# Interface edits in a minibinder against a MIP18 family-like domain-containing protein

Target sequence (MIP18 family-like domain-containing protein): MVTVDEVTRELEKVVDPEIGLPITEMHLVDEIDIKEDGILFIRYHLTAPFCPPIFAEDIGMNIRQLTSKLDGVKKVTVILHGHALANEINQRVNPDYTPPPSP

Starting minibinder, 93 residues: SLGRFERRVNAVLERIKAAARGDKFAENAYNVLRALARQKIRKLKAAGGLDKKVLQDYVKDLGKARYLMDYAPQLRGLFEELQRVVEREAAAQ

Here is the predicted structure of the unmutated complex.
Amino acid sequence: MVTVDEVTRELEKVVDPEIGLPITEMHLVDEIDIKEDGILFIRYHLTAPFCPPIFAEDIGMNIRQLTSKLDGVKKVTVILHGHALANEINQRVNPDYTPPPSP
Amino acid sequence: SLGRFERRVNAVLERIKAAARGDKFAENAYNVLRALARQKIRKLKAAGGLDKKVLQDYVKDLGKARYLMDYAPQLRGLFEELQRVVEREAAAQ
Repeated sequence: MVTVDEVTRELEKVVDPEIGLPITEMHLVDEIDIKEDGILFIRYHLTAPFCPPIFAEDIGMNIRQLTSKLDGVKKVTVILHGHALANEINQRVNPDYTPPPSP
Repeated sequence: SLGRFERRVNAVLERIKAAARGDKFAENAYNVLRALARQKIRKLKAAGGLDKKVLQDYVKDLGKARYLMDYAPQLRGLFEELQRVVEREAAAQ
């Protein structure tokens, strides 16, 4: 079964393009949830609400791609929150993403 | 000394933390500035002291982080104080 340490080690490879530090050291990763059967849920945020969407998407894609390669991981969902285009980015990063209900 | 420098940096960071309380963008800025400080202090310890190259890199990387003040303007004065602490040390070496 995949461990939080293994996931975190992969996340340390994901670097914020503005500052150049791993997103883990910048405290941008809010949740790592490892379910039975290797289903992984990762929530993150960015330093600014209007960070260029292509950078936000690239970070999310890197998270998903790196963690999906871990032994025992069957599915990874990577959720950006706090960004102006979060729902659009999440749909692009996660093919089966269901956005939360709008108020 | 490295110990004195670290204490000065941490003292400003504690004031930034307090000023950021309750504002998500300011808390993000604090987390970034704390992470950067930890990285640079670690490198200075590995170098055995106040290495000029590491300090110059710290000055440069603080410059890259300046944009965070657009989203946390209440931190500008403290951010500039942090810059001054690092810049003075870099110049002294």

The target site consisted mostly of loops, which presented Glu18, Ile19, Leu21, His27 and the stretch from His45 to Phe50, alongside helical Glu25 and Met26. The binder faced it with helices 2 and 3. All structures and binding effects described here were predicted computationally, and none was measured in a laboratory. Each trial edited the incumbent, the best design up to that point, and was compared with it.

## 1. Arg42 to Tyr

Binder Arg42, on helix 2, grazed target Glu25 before it became Tyr. The variant ranked far lower and was dropped. It could not be placed reliably on the target, possibly because a positive charge near that acidic residue had been lost.

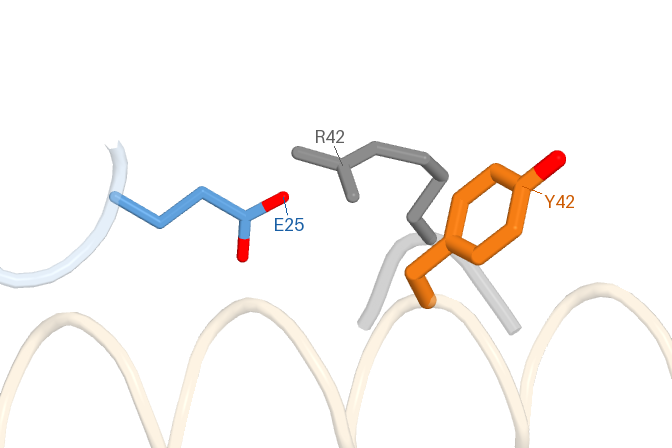
Arg42 to Tyr beside target Glu25, with the old side chain gray, the new one orange and the target blue. The close-ups each come from a single predicted structure, whose polar contacts are dashed; only those that persist from model to model count as bonds in the text.

## 2. Asn28 to Thr

Thr replaced binder Asn28, a helix 2 residue hydrogen-bonded to target His45. This design ranked higher and became the incumbent. Thr28 kept the bond and also rested against target Thr47. Binder Phe25 gained packing with target Thr47 and Ala48, and binder Tyr67 with Thr47. Threonine probably suited the spot because it offers both a hydroxyl for bonding and a methyl for packing.

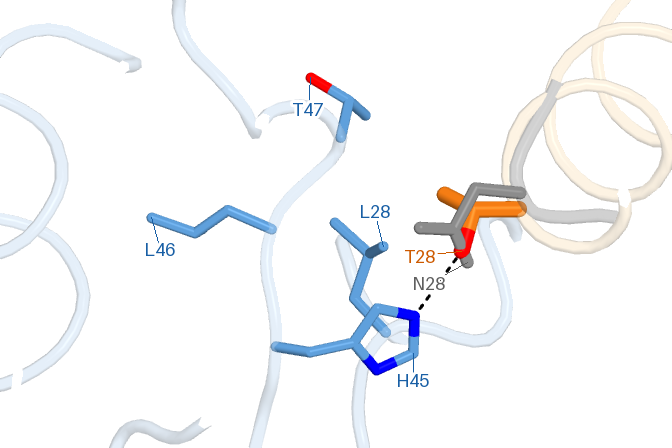
Asn28 to Thr, with target His45, Leu46 and Thr47.

## 3. Ala19 to Arg, Tyr67 to Phe

Binder Ala19, off the interface on helix 1, became Arg, and Tyr67 on helix 3 became Phe. The tyrosine had lain against target Glu18, Ile19 and Thr47, hydrogen-bonding to Glu18 and Thr47. The pair ranked lower and was discarded. Phe67 still touched Ile19 and Thr47 but formed neither bond. The missing hydroxyl was the likely cost, despite a new salt bridge from binder Lys24 to target Asp30.

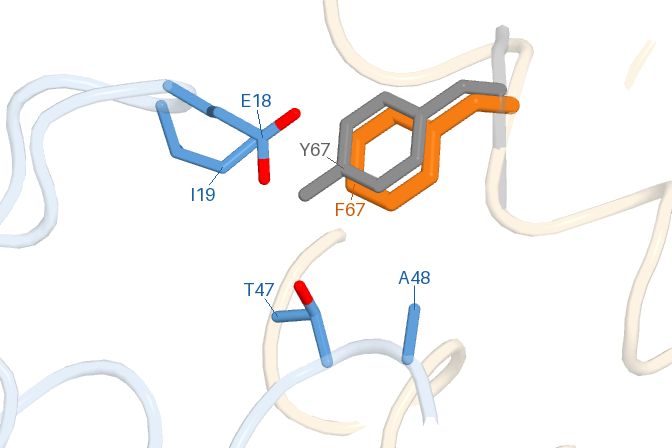
Tyr67 to Phe, with target Glu18, Ile19 and Thr47.

## 4. Arg34 to Phe, Arg42 to Gln, Lys64 to Arg

Before these edits, binder Arg42 formed a salt bridge with target Glu25. Binder Arg34 lightly contacted target His27, and binder Lys64 skimmed target Glu18 and Ile19. The combination ranked far lower, leaving the incumbent in place. No dependable binding mode emerged. Neutralizing position 42 may again have mattered, although its effect was not isolated.

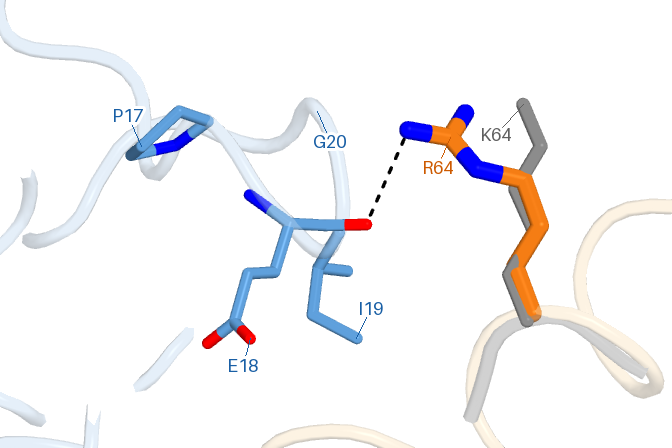
Lys64 to Arg near target Glu18 and Ile19.

## 5. Thr28 to Asn, Val59 to Ala, Ala65 to Leu

Binder Thr28, which engaged target His45 and Thr47, reverted to Asn. On helix 3, Val59, without a regular target partner, became Ala, and Ala65, just reaching target Ile19, became Leu. The result ranked far lower and was rejected. Its placement was uncertain. Beyond the loss of threonine, the size changes may have disturbed the seating of helix 3.

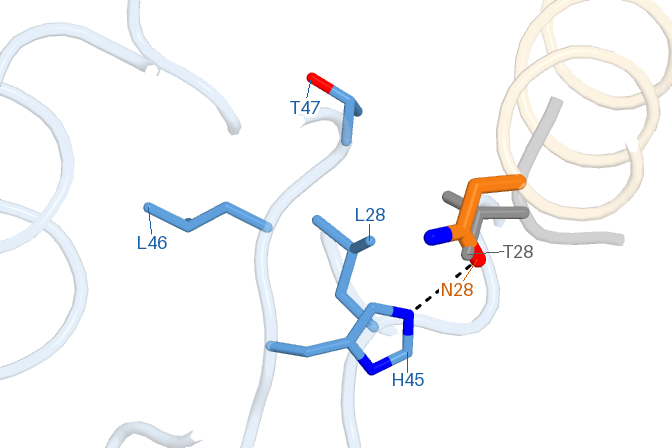
Thr28 to Asn, with target His45 and Thr47.

## 6. Phe25 to Asn, Tyr67 to Phe, Gln74 to Pro

Binder Phe25, on helix 2, had covered target Thr47, Ala48 and Pro49, while binder Tyr67 bonded to target Glu18 and Thr47. Gln74, on helix 4, had no lasting target contact. The edited design ranked lower and was not kept. Asn25 and Pro74 made no consistent contact, and Phe67 retained packing without hydrogen bonds. As in trial 3, the absent hydroxyl was a plausible cause.

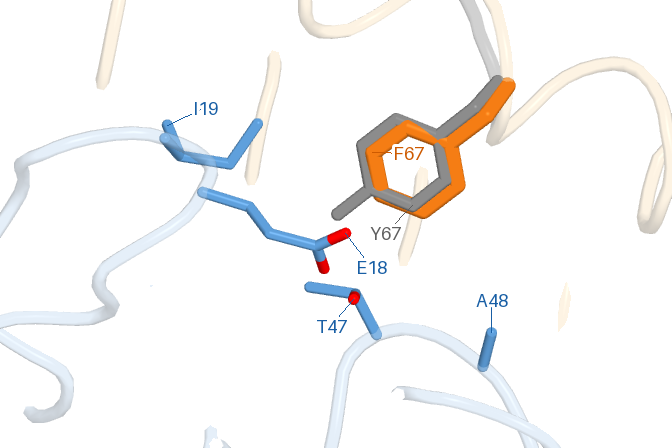
Tyr67 to Phe among target Glu18, Ile19, Thr47 and Ala48.

## 7. Gln39 to His, Tyr67 to Phe, Tyr71 to Phe

His replaced binder Gln39, which leaned from helix 2 onto target Leu21. Phe replaced both Tyr67, bonded to target Glu18 and Thr47, and its helix 3 neighbor Tyr71, lying over target Ala48 and Pro49. This set ranked far lower and was dropped. With no reliable complex predicted, the contacts could not show which edit was responsible.

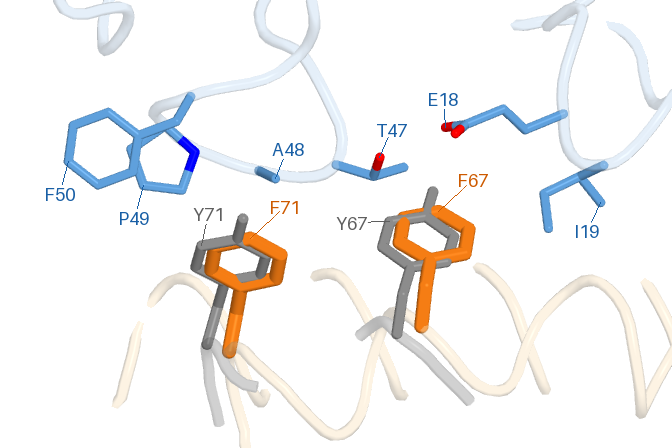
Tyr67 to Phe and Tyr71 to Phe, with target Glu18, Thr47, Ala48 and Pro49.

## 8. Tyr67 to His

Binder Tyr67, the partner of target Glu18, Ile19 and Thr47, was changed alone to His. The variant ranked lower, so tyrosine stayed. His67 only brushed those residues. Although histidine can form hydrogen bonds, its shorter side chain probably lacked the reach to replace tyrosine.

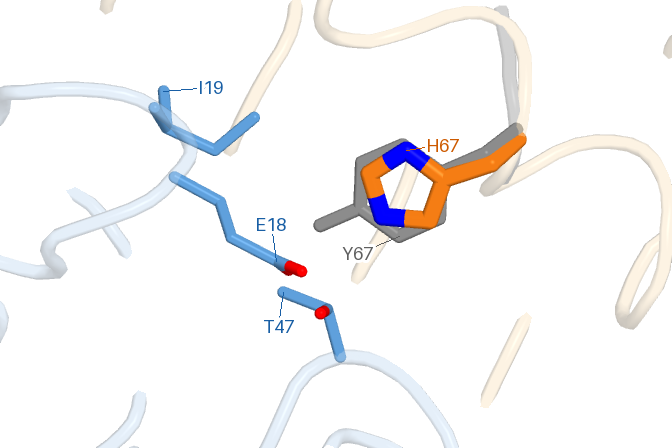
Tyr67 to His, with target Glu18, Ile19 and Thr47.

## 9. Asn31 to Thr, Tyr71 to Trp

Binder Asn31, on helix 2 against target His27, became Thr, and binder Tyr71, against target Ala48 and Pro49, became Trp. Together the edits ranked far lower, and neither was retained. The binder found no well-defined position. Tryptophan may have been too bulky for the loop, or Thr31 may have fitted poorly against His27.

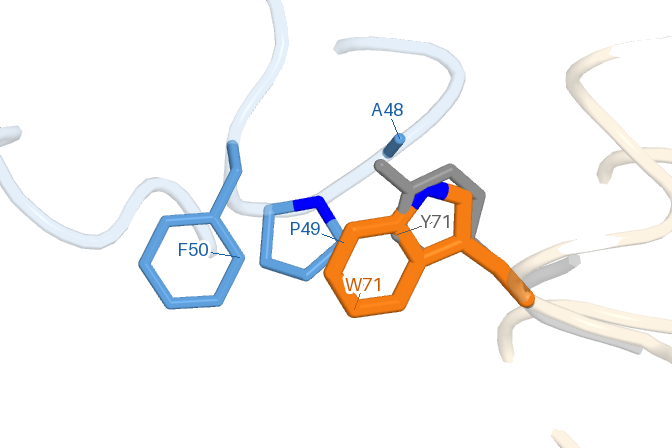
Tyr71 to Trp beside target Ala48, Pro49 and Phe50.

## 10. Phe25 to Asn, Arg66 to Ser, Leu68 to Ile

In the incumbent, Phe25 contacted target Thr47, Ala48 and Pro49. On helix 3, Leu68 met target Thr47, and Arg66 had no persistent target partner. The variant ranked higher, and all three edits were carried forward. Ile68 remained against Thr47, whereas Asn25 gave up the phenylalanine's contacts. Binder Ala35 gained packing with target Met26, and binder Tyr67 lost it with target Ile19. The helices may have settled differently, but the contacts did not clearly explain the gain.

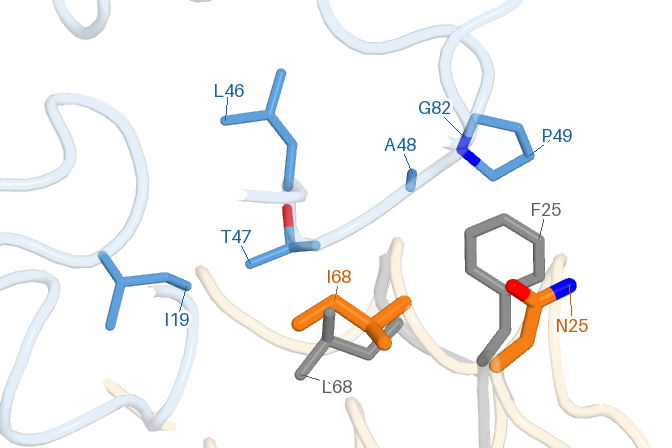
Phe25 to Asn and Leu68 to Ile, with target Ile19, Thr47, Ala48 and Pro49.

## 11. Lys64 to Leu, Tyr67 to Phe, Tyr71 to Phe

Binder Lys64, at the fringe of target Glu18 and Ile19, became Leu. Phe replaced binder Tyr67, bonded to target Glu18 and Thr47, and binder Tyr71, over target Ala48 and Pro49. The design ranked far lower and was set aside. Its binding mode was unresolved. Removing the Tyr67 hydroxyl could have contributed, as could removing the charge near Glu18.

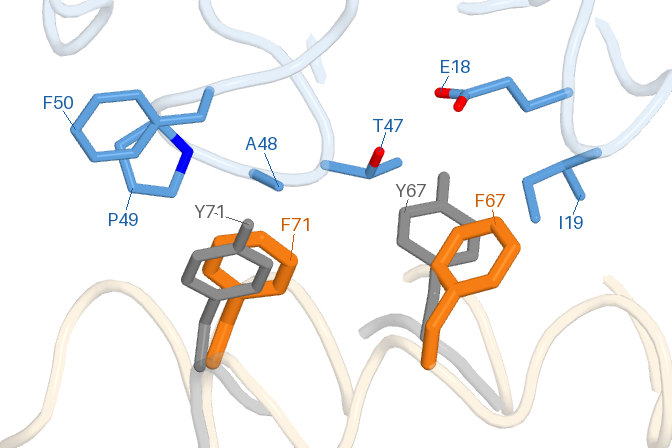
Tyr67 to Phe and Tyr71 to Phe, overlaid on the incumbent's pose near target Glu18, Thr47 and Pro49.

## 12. Thr28 to Val, Ala65 to Ser, Ile68 to Leu

Binder Thr28 had bonded to target His45 and, like Ile68, pressed against target Thr47. Binder Ala65 had marginally touched target Ile19. The edits ranked far lower than the incumbent, which stood. No trustworthy placement was obtained. Valine resembles threonine in shape but lacks its hydroxyl, making loss of the His45 bond one possible explanation.

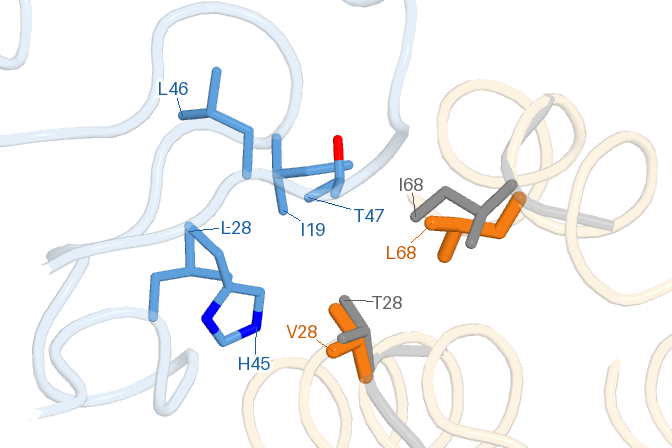
Thr28 to Val and Ile68 to Leu, overlaid on the incumbent's pose near target Ile19, His45 and Thr47.

## 13. Leu44 to Ala, Tyr58 to Phe, Tyr71 to Phe

Of the binder residues edited here, only Tyr71 consistently touched the target, at Ala48 and Pro49. Leu44 lay on helix 2 and Tyr58 on helix 3. The variant ranked higher and took over as incumbent. Phe71 preserved the contacts, suggesting that this nonpolar patch needed a ring but no hydroxyl. The other edits might have helped through the binder's own fold.

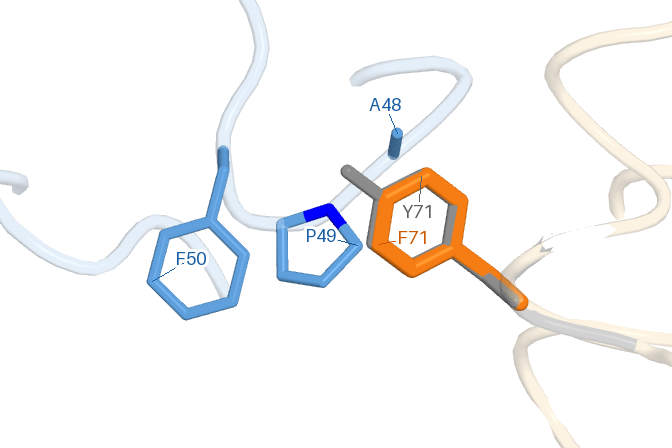
Tyr71 to Phe, with target Ala48, Pro49 and Phe50.

## 14. Arg34 to Ser, Ala37 to Gly

On binder helix 2, Ser replaced Arg34, which grazed target His27, and Gly replaced Ala37, which had no regular target contact. The pair ranked higher and was adopted. Neither new residue engaged the target steadily, but binder Arg38 now hydrogen-bonded to the backbone of target Glu25. Binder Val32 also reached target Thr47, and binder Tyr67 reached target Ala48. The smaller side chains may have allowed their neighbors a closer fit.

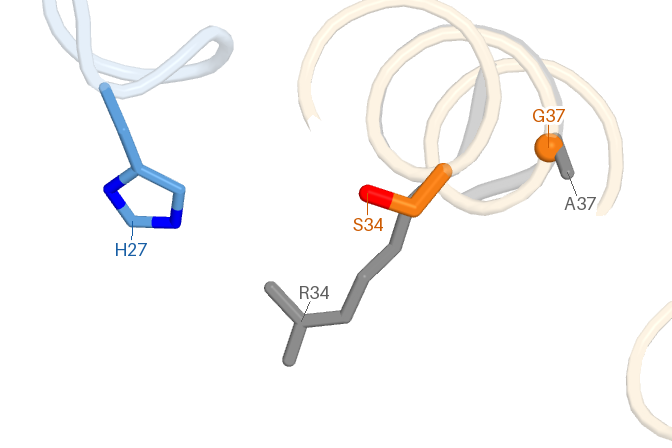
Arg34 to Ser and Ala37 to Gly, with target His27.

## 15. Ile68 to Leu, Phe71 to Tyr

Binder Ile68, against target Thr47, returned to Leu, and binder Phe71, by now spanning target Ala48, Pro49 and Phe50, returned to Tyr. The double reversion ranked far lower and was discarded. Leu68 still met Thr47, but Tyr71 missed Phe50. The contacts of binder Val32 with Thr47 and binder Tyr67 with Ala48 also disappeared. The pair apparently loosened packing along this loop, though neither edit was tested alone.

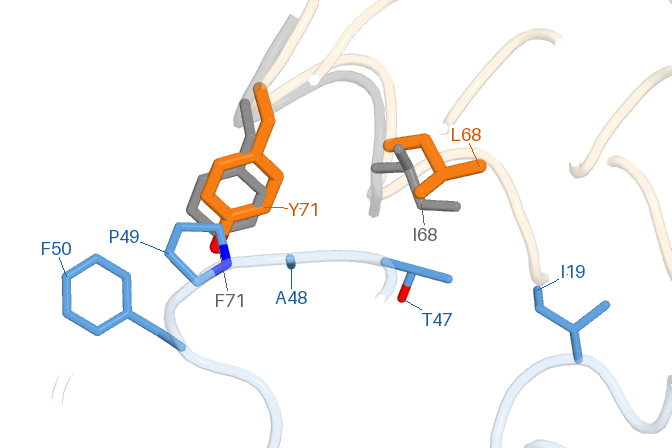
Ile68 to Leu and Phe71 to Tyr, with target Thr47 through Phe50.

## 16. Val32 to Ile, Arg42 to His, Ile68 to Gln

Binder Val32, on helix 2, had nestled among target Ile19, Met26 and Thr47. Binder Ile68 also met Thr47, and binder Arg42 lightly touched target Glu25. With all three replaced, the design ranked far lower and was rejected. The prediction gave no credible complex. Extra bulk at 32 or polarity at 68 could have disrupted the central packing.

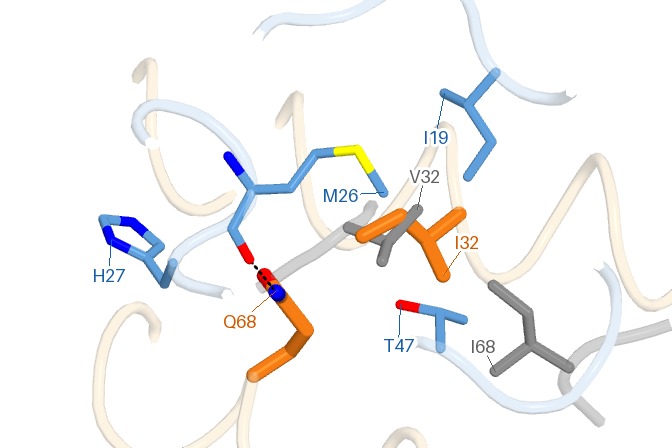
Val32 to Ile and Ile68 to Gln, with target Ile19, Met26 and Thr47.

## 17. Thr28 to Asn, Tyr67 to Phe, Asp70 to Val

Binder Thr28 and Tyr67 had hydrogen-bonded to target His45 and Thr47, respectively, while Asp70 on helix 3 lacked a stable target contact. This variant ranked far lower, and the incumbent remained. Its position on the target was uncertain. Changing both hydroxyl-bearing residues probably undermined the fit around Thr47, although Val70 could also have contributed.

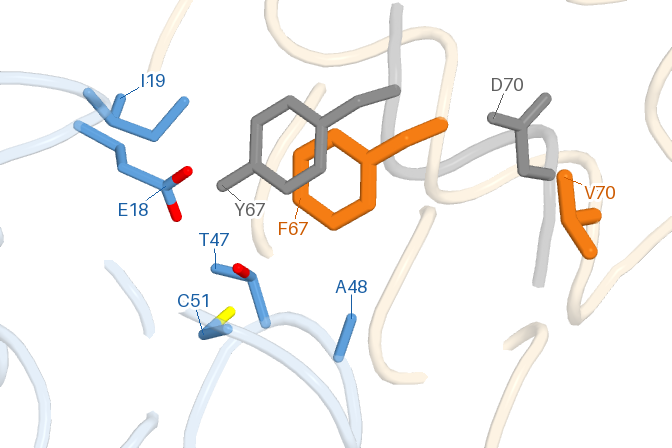
Tyr67 to Phe and Asp70 to Val, with target Glu18, Thr47 and Ala48.

## 18. Thr28 to Met

The only edit put Met in place of binder Thr28, which bonded to target His45 and sat against target Thr47. It ranked far lower and was not kept. No reliable binding mode was found. Methionine is longer and has no hydroxyl, so it likely lost the bond and crowded the loop.

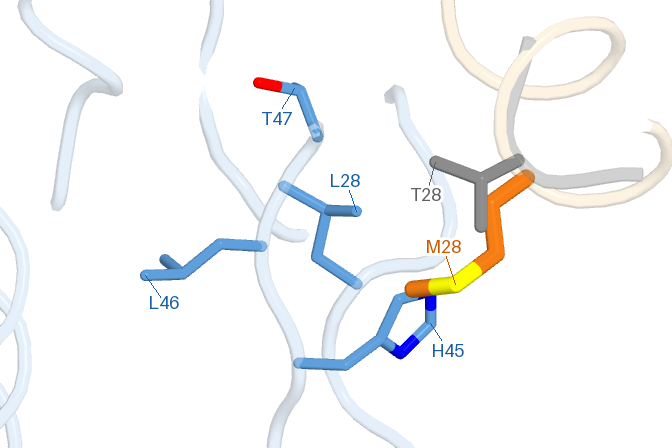
Thr28 to Met, overlaid on the incumbent's pose near target His45 and Thr47.

## 19. Thr28 to Asn, Ala29 to Ser, Gln39 to Lys

These edits all fell on binder helix 2, where Thr28 contacted target His45 and Thr47, Gln39 contacted target Leu21, and Ala29 had no consistent target partner. The combination ranked far lower and was dropped. It could not be positioned with certainty. The reversion at 28 plausibly contributed, given trial 2, and a charge beside Leu21 may have added to the cost.

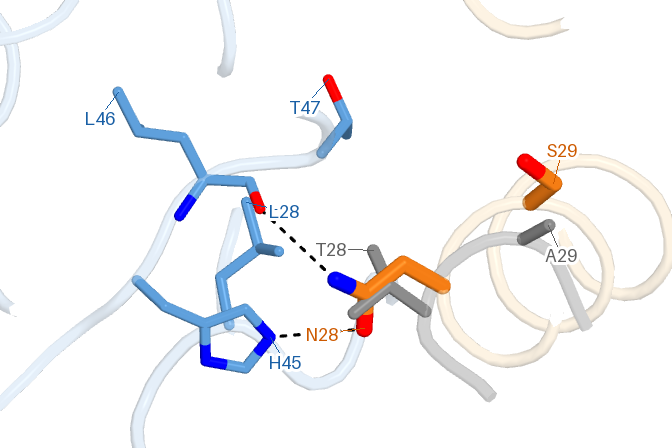
Thr28 to Asn and Ala29 to Ser, with target His45, Leu46 and Thr47.

## Final design and the target's preferences

The best design was that of trial 14: SLGRFERRVNAVLERIKAAARGDKNAETAYNVLSALGRQKIRKAKAAGGLDKKVLQDFVKDLGKASYIMDFAPQLRGLFEELQRVVEREAAAQ

It ranked far higher than the start and had a confidently predicted interface. Its new residues were Asn25, Thr28, Ser34, Gly37, Ala44, Phe58, Ser66, Ile68 and Phe71.

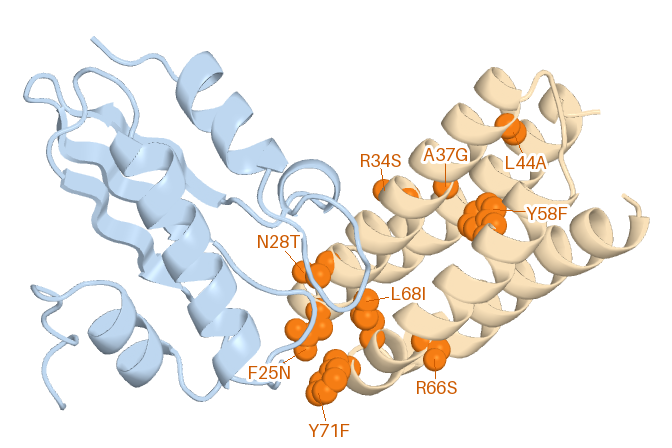
The final complex, with the target pale blue, the binder pale orange and side chains that differ from the start as orange spheres.

The predictions favored close packing around target Thr47, supported by hydroxyl groups at binder positions 28 and 67. Single edits gave the clearest evidence for both: a compact Thr28 bonded to target His45, and a long, aromatic Tyr67 bonded to Thr47 while covering target Glu18, Ile19 and Ala48.

Nonpolar side chains completed this core, with binder Val32 against target Ile19, Met26 and Thr47, binder Ile68 against Thr47, and binder Phe71 across target Ala48 to Phe50. These preferences rested on combined edits and were less certain. Along binder helix 2, Asn31 met target His27, Ala35 met target Glu25 and Met26, Leu36 and Gln39 shared target Leu21, and Arg38 bonded to the Glu25 backbone. Small residues at binder positions 34 and 37 were favored as a pair.

For predicted binding, the edits to avoid were Asn or Met at 28, His at 67 and Tyr at 42. Every variant that replaced Thr28, Arg42 or Tyr67 ranked lower, as did combinations that enlarged position 32 or 71 or made position 68 polar.